Biochemist: Which surface does this nanobody cover on Prp, the ribosomal processing cysteine protease from Clostridia?

Target: MTRITLFRSRSHAIGFEAEGHTGYAEEGSDIVCAAISALTQGAVIGLKEVIGLEIALDISDGYMYCMLPKKISAAQQHDAELILNTMAASIASLAETNGDYIKLTDREV

Starting nanobody: QVQLQESGGGLVQAGGSLRLSCAASGNTEILGYLGWYRQAPGKEREFVAAIFRRGSANYADSVKGRFTISRDNAKNTVYLQMNSLKPEDTAVYYCASYNDDYWGQGTQVTVSS

Backbone model:
């Protein structure tokens, strides 16, 4: 099971953490794991490369932690939230049909 | 909410050592990257060191080789071991989260000649 936690501050998405393997199939054939990896890495690319934010990012096998910096413009914050909320909504859609392999938690901090 | 509390500051001779602690409480799951900043009188606050939950650490060039950051996730505590202290290390040291939403009140470190 992969556990994804979306972090929020005052209802605004500010980061996420993903941990664990889906266990749907063996590595290299796990299409659920591949989908989660694409969604989470896509969000990071959007934040880091497209918006150009200096995110706190820690990636290792079966793990990703991503956190926005505080000092960003209102326009950057709007765009970052759109990326994070889109990622979370896409993961939630996958979890509706793959709930044994994916757990999404939304955490107000 | 998250609360951060620093401890371990004090007066120390140049060349000496000091260990700071930052205890976190509350909704600590957000603290995947936590670290130390310092502010000397009349200067801007500067990054010192930070550590990810899984142990990867980053250091400012000015402290690399002398300071070591570590964390004990079971205690929600981050430590800064400061060795070979110099008068230039004199500052208020703050524990803070990466997104600046949570800061401690600071602990004074004074290094005498």
């Amino acid at each position: 099971m992969t556990r994804i936690t979306l972090f929020r501050s005052r209802s605004h998405a500010i980061g996420f953490e993903a941990e664990g393997h889906t266990g749907y199939a063996e590595e290299g054939s796990d299409i659920v794991c591949a989908a989660i990896s694409a969604l989470t890495q896509g969000a990071v690319i959007g934040l880091k490369e497209v918006i150009g934010l200096e995110i706190a990012l820690d990636i290792s096998d079966g793990y990703m932690y991503c956190m926005l910096p505080k000092k960003i413009s209102a326009a950057q914050q709007h765009d970052a939230e759109l990326i994070l909320n889109t990622m979370a909504a896409s993961i939630a859609s996958l979890a509706e049909t793959n709930g044994d392999y994916i757990k999404l938690t939304d955490r107000e901090v | 909410q998250v609360q951060l509390q620093e401890s371990g500051g004090g007066l120390v001779q140049a060349g000496g050592s000091l260990r700071l602690s930052c205890a976190a409480s509350g909704n600590t799951e957000i603290l995947g990257y936590l670290g130390w900043y310092r502010q000397a009188p009349g200067k801007e606050r500067e990054f010192v060191a930070a550590i990810f939950r899984r142990g990867s650490a980053n250091y400012a060039d000015s402290v690399k080789g002398r300071f070591t950051i570590s964390r004990d996730n079971a205690k929600n505590t981050v430590y800064l071991q400061m060795n070979s202290l110099k008068p230039e290390d004199t500052a208020v040291y703050y524990c803070a989260s990466y997104n600046d939403d949570y800061w401690g009140q600071g602990t004074q470190v004074t290094v005498s000649s």

Structural biologist: Mostly strands, with hydrophobic F7, A56, Y65 and M67 near charged E17, D58 and R107, plus the loop carrying K70. Numbering runs sequentially along each chain, with no antibody scheme. All structures and binding outcomes here are predicted, not measured.

Biochemist: Take F52→N with R54→V, in CDR2. F52 lies against target A56, L57, D58 and Y65, and R54 against Y63. How does binding shift, if at all?

Structural biologist: Downward, in the prediction. The pose moves: N52 hydrogen-bonds to target D58 and S60, V54 meets E19 and Y63, and binder Y98 loses E54 and I55. The new polar contacts probably don't replace a broad aromatic face.

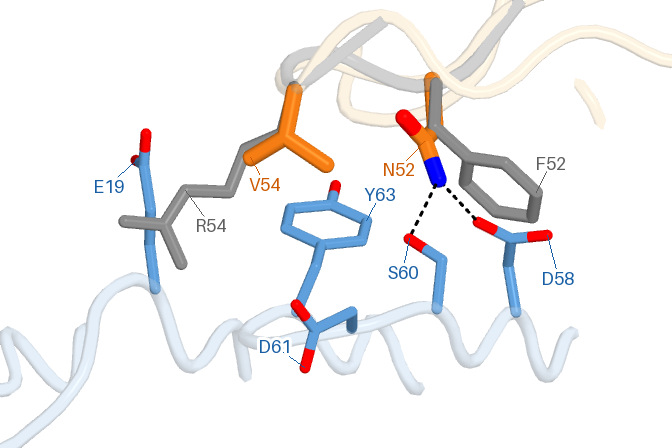
F52→N and R54→V near target D58, S60 and Y63, with old side chains gray, new ones orange and target residues blue. Throughout, dashed lines are the polar contacts of just the one model drawn; a bond that most other predictions lack is treated as absent in the text.

Biochemist: Next, F52→L with D100→T, where D100 in CDR3 rests on target K70. Is this variant going to bind worse?

Structural biologist: Yes, far worse by prediction, with no reliable pose. Leucine is hydrophobic but may lack the ring's reach, though T100 could also be responsible.

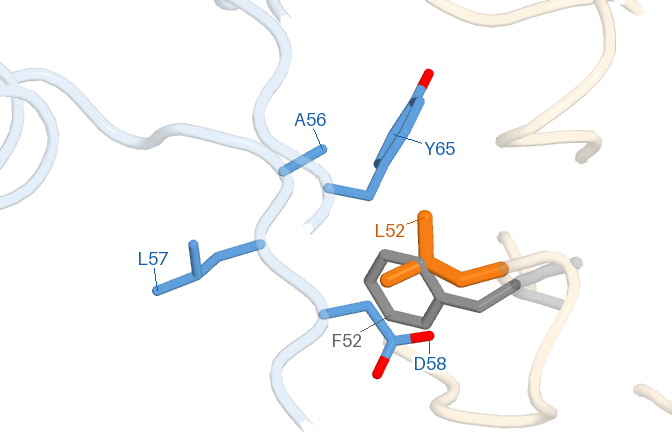
F52→L beside target A56, L57, D58 and Y65.

Biochemist: Now F52→R, Y98→G and Y102→I. Y98 covers target I55, A56, L68 and P69 and hydrogen-bonds to E54's backbone; Y102 grazes V109. Is binding preserved, improved or reduced?

Structural biologist: Greatly reduced, the model says, and the nanobody has no dependable placement. Removing two well-packed rings together probably strips much of the interface.

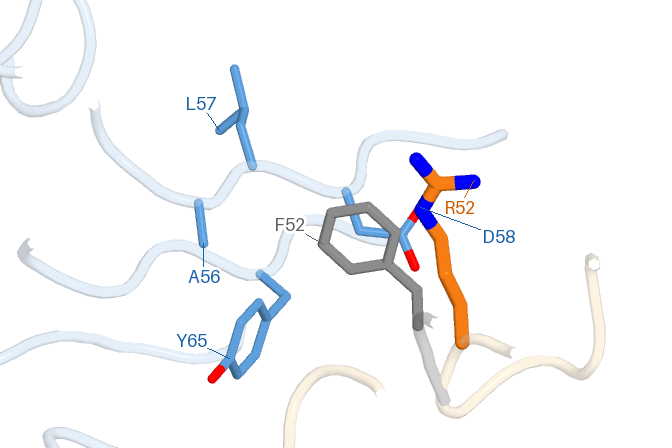
F52→R beside target A56, L57, D58 and Y65.

Biochemist: How does binding shift with Y33→P, F52→R and S56→D? Y33 in CDR1 sits on target A56, and S56 brushes D58.

Structural biologist: The prediction falls steeply, leaving the pose uncertain. Proline may distort the backbone, arginine replaces the same ring, and aspartate could repel target D58.

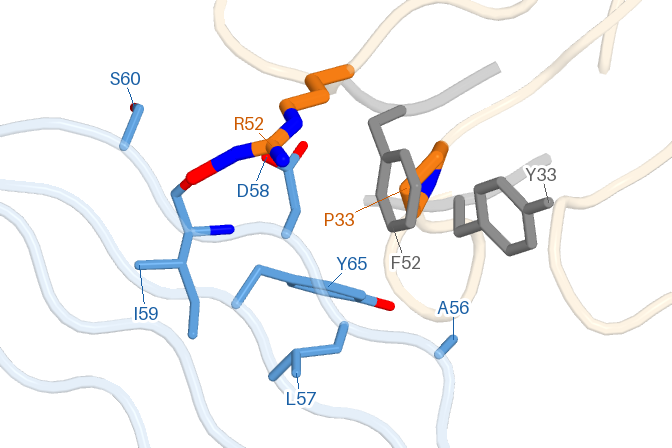
F52→R and Y33→P near target A56, D58 and Y65.

Biochemist: Consider I30→T and R53→S. I30 nestles against target F7, M67 and V109, its backbone bonding to Y65, while R53 pairs with E17. Will this bind worse?

Structural biologist: Yes, it's predicted to be much worse, with no settled pose. Small polar residues plausibly sacrifice both hydrophobic packing and a salt bridge.

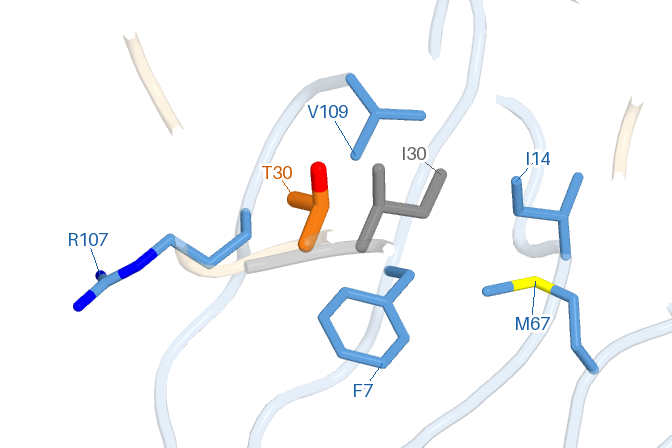
I30→T beside target F7, M67 and V109.

Biochemist: Is binding preserved, improved or reduced following N99→K and Y102→H? N99 leans on target M67, and Y102 just reaches V109.

Structural biologist: Sharply reduced in the calculation, and no placement is convincing. Lysine might be unwelcome near target K70, but the contacts don't establish a cause.

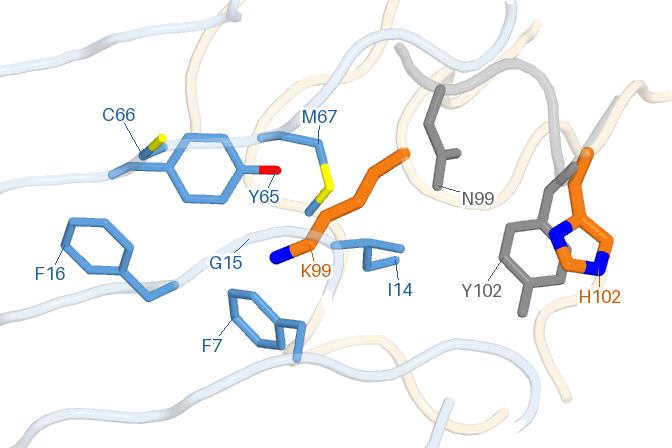
N99→K and Y102→H, overlaid on the earlier pose, near target F7, I14 and M67.

Biochemist: And G32→A with D100→P? G32's backbone hydrogen-bonds to target Y65, and D100 contacts K70. Which way does binding shift?

Structural biologist: Predicted binding shifts upward, making this the current lead. A32 packs against target Y65 and P100 against V109. Binder Y98 trades I55 for M67, while I30 loses M67 and its backbone bond. Proline may stiffen CDR3 while adding a nonpolar contact, but neither mutation is tested alone.

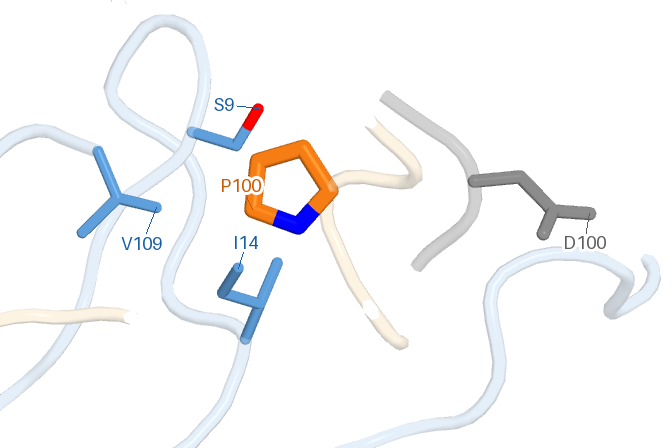
D100→P near target S9, I14 and V109.

Biochemist: On that lead, take E29→M and Y98→I. E29 salt-bridges target R107, and Y98 now spans A56, M67, L68 and P69. Is binding going to be worse?

Structural biologist: Yes, far worse as modelled, without a trustworthy pose. Methionine cannot pair charges, and isoleucine probably covers less of that patch than tyrosine.

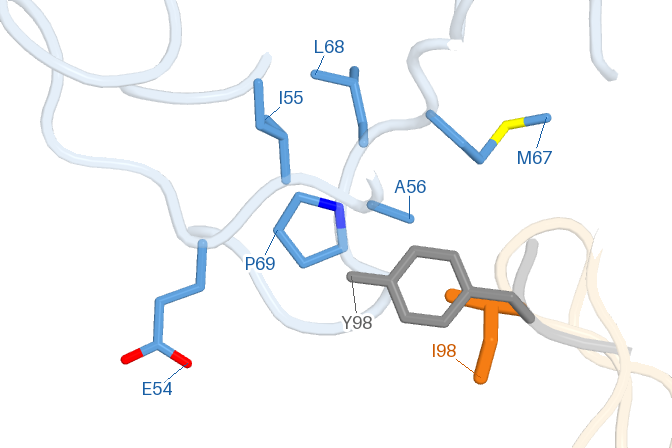
Y98→I beside target A56, M67, L68 and P69.

Biochemist: Then E29→I, A32→G and N58→L. E29 holds target R107, A32 touches Y65, and N58 has no stable partner. Is binding preserved, improved or reduced?

Structural biologist: Reduced, according to the prediction. I29 packs on target F7, R107 and V109 and gains a backbone bond to Y65. G32 hardly touches Y65, L58 finds no steady contact, and binder P100 loses V109. That loss and the missing salt bridge may outweigh the new packing.

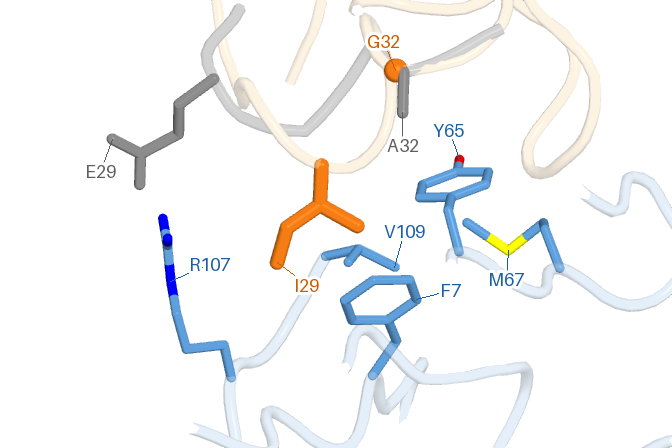
E29→I and A32→G near target F7, Y65, R107 and V109.

Biochemist: What shift comes with Y33→F, S56→A and Y98→M? Y33 contacts target A56 and Y65, S56 now hydrogen-bonds to D58, and Y98 covers the patch around M67.

Structural biologist: A large predicted drop, with the pose unresolved. All three lose hydroxyls, but giving up S56's bond and Y98's ring seems the likeliest cost.

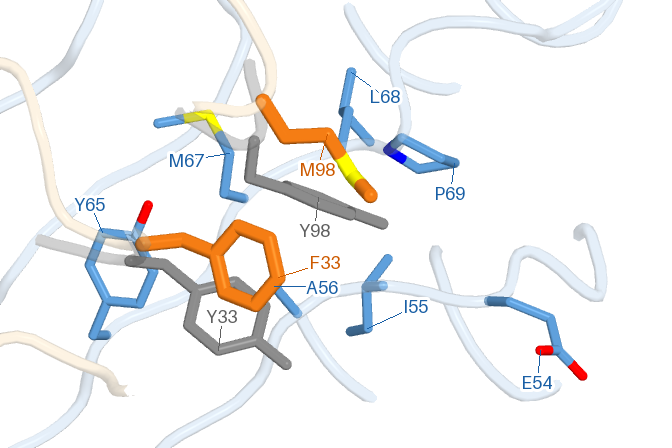
Y98→M and Y33→F, overlaid on the earlier pose, near target A56, Y65 and M67.

Biochemist: Will Y33→W, N99→D and D101→N bind worse? Y33 sits on target A56 and Y65. N99 touches M67 and K70 and bonds to L68's backbone, and D101 salt-bridges K70.

Structural biologist: Yes, the model rates it much worse and can't place it reliably. Aspartate lacks asparagine's side-chain hydrogen-bond donor, N101 loses the charge, and tryptophan may crowd the interface. Any could contribute.

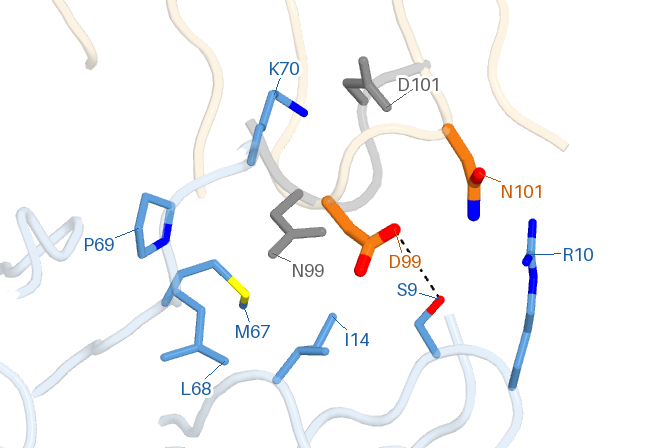
N99→D and D101→N near target M67, L68 and K70.

Biochemist: The next step combines E29→D, A32→G and Y33→L. E29 pairs with target R107, A32 meets Y65, and Y33 meets A56 and Y65. Is binding preserved, improved or reduced?

Structural biologist: Improved in the prediction, so this becomes the current lead, retaining P100. D29 keeps the salt bridge, while G32 and L33 only skim the target. The contacts don't explain the gain, though they suggest position 33 needs no ring.

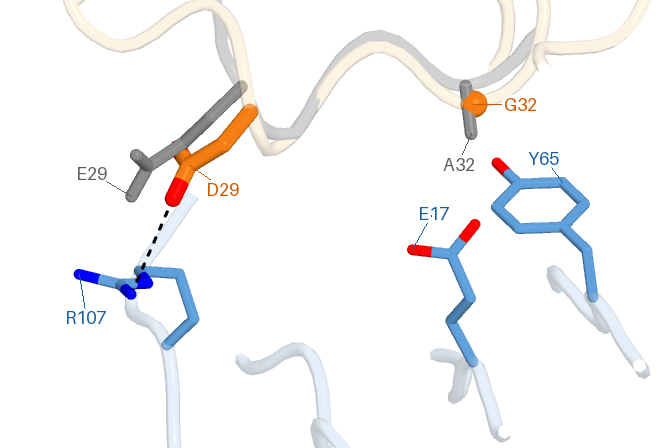
E29→D and A32→G near target E17, Y65 and R107.

Biochemist: From there, how does binding shift with Y98→Q and P100→L? Y98 still spans target A56, M67, L68 and P69, and P100 touches V109.

Structural biologist: Steeply downward, by calculation. Q98 merely grazes target K70, and L100 sits on M67. Binder N99 loses its packing and S56 its hydrogen bond. Without ring and proline, CDR3 probably seats less well.

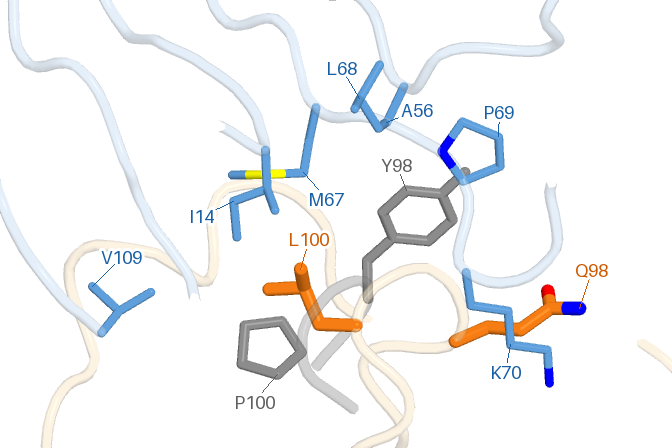
Y98→Q and P100→L near target M67, K70 and V109.

Biochemist: Is G32→Y with N99→I going to bind worse? G32 is in faint contact with target Y65, and N99 engages M67, K70 and L68's backbone.

Structural biologist: Yes, far worse in the model, with no credible pose. Tyrosine may not fit where glycine sat, and isoleucine's side chain cannot hydrogen-bond.

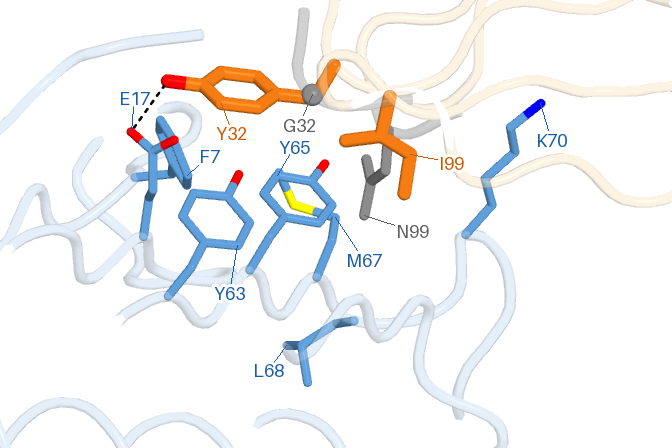
N99→I and G32→Y near target Y65, M67 and L68.

Biochemist: What about N27→Y, D29→I and G32→Q? N27 brushes target R107 and E108, D29 pairs with R107, and G32 skims Y65. Preserved, improved or reduced?

Structural biologist: Predicted binding is greatly reduced. Y27 reaches target V109, I29 packs on F7, E17, Y65 and V109, and Q32 bonds to Y63. But the R107 salt bridge goes, as do binder R53's bridge to E17 and S56's bond to D58. A bulkier CDR1 seems to disturb CDR2's contacts.

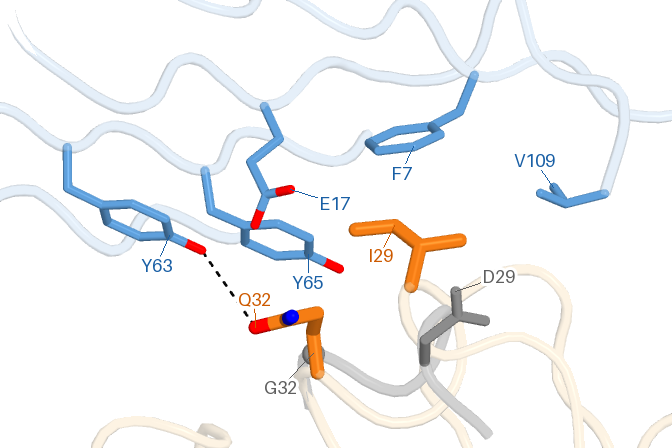
D29→I and G32→Q near target F7, E17, Y63 and Y65.

Biochemist: How does binding shift with S56→Y and Y98→W? S56 bonds to target D58, and Y98 lies across A56, M67, L68 and P69.

Structural biologist: Far downward, the prediction says. W98 keeps most of that packing and bonds to the backbone of target M67 and L68, but Y56 scarcely touches D58. The lost serine bond may matter, though tryptophan's bulk can't be excluded.

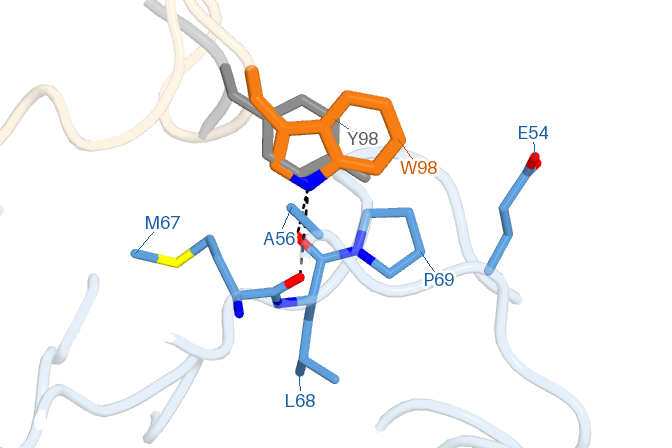
Y98→W beside target A56, M67, L68 and P69.

Biochemist: Which design comes out best overall?

Structural biologist: The one carrying E29→D, Y33→L and D100→P, with glycine restored at 32. It is predicted to bind far better than the start, with a confidently modelled interface.

Final nanobody: QVQLQESGGGLVQAGGSLRLSCAASGNTDILGLLGWYRQAPGKEREFVAAIFRRGSANYADSVKGRFTISRDNAKNTVYLQMNSLKPEDTAVYYCASYNPDYWGQGTQVTVSS

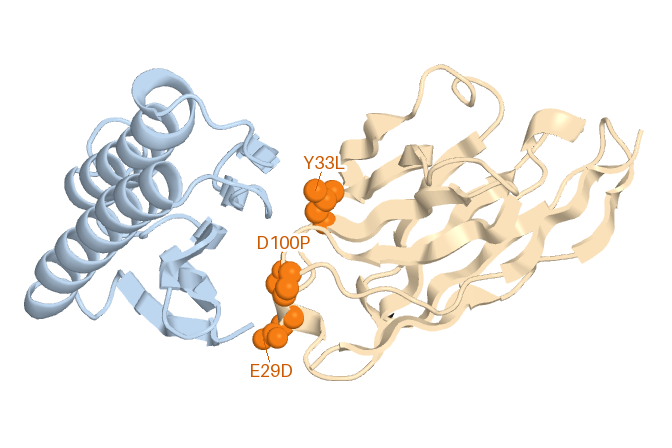
The final complex, target pale blue and binder pale orange, with side chains that differ from the start as orange spheres.

Biochemist: So what does this target want from a binder?

Structural biologist: The predictions favor hydrophobic packing held by specific polar contacts. Binder F52 covers target A56, L57, D58 and Y65, and Y98 covers A56, M67, L68 and P69. I30 and P100 supply nonpolar contacts at V109, with I30 also on F7, and R54 rests on Y63.

Around these, they favor an acid at binder 29 for target R107, arginine at 53 for E17, and aspartate at 101 for K70. Small hydrogen-bonding residues suit binder 56 and 99: serine for target D58 and asparagine for L68's backbone.

They disfavor replacing F52 or Y98, putting anything bulky at 32, and trading salt bridges for extra packing. Since every step combines mutations, these preferences remain inferences about individual positions.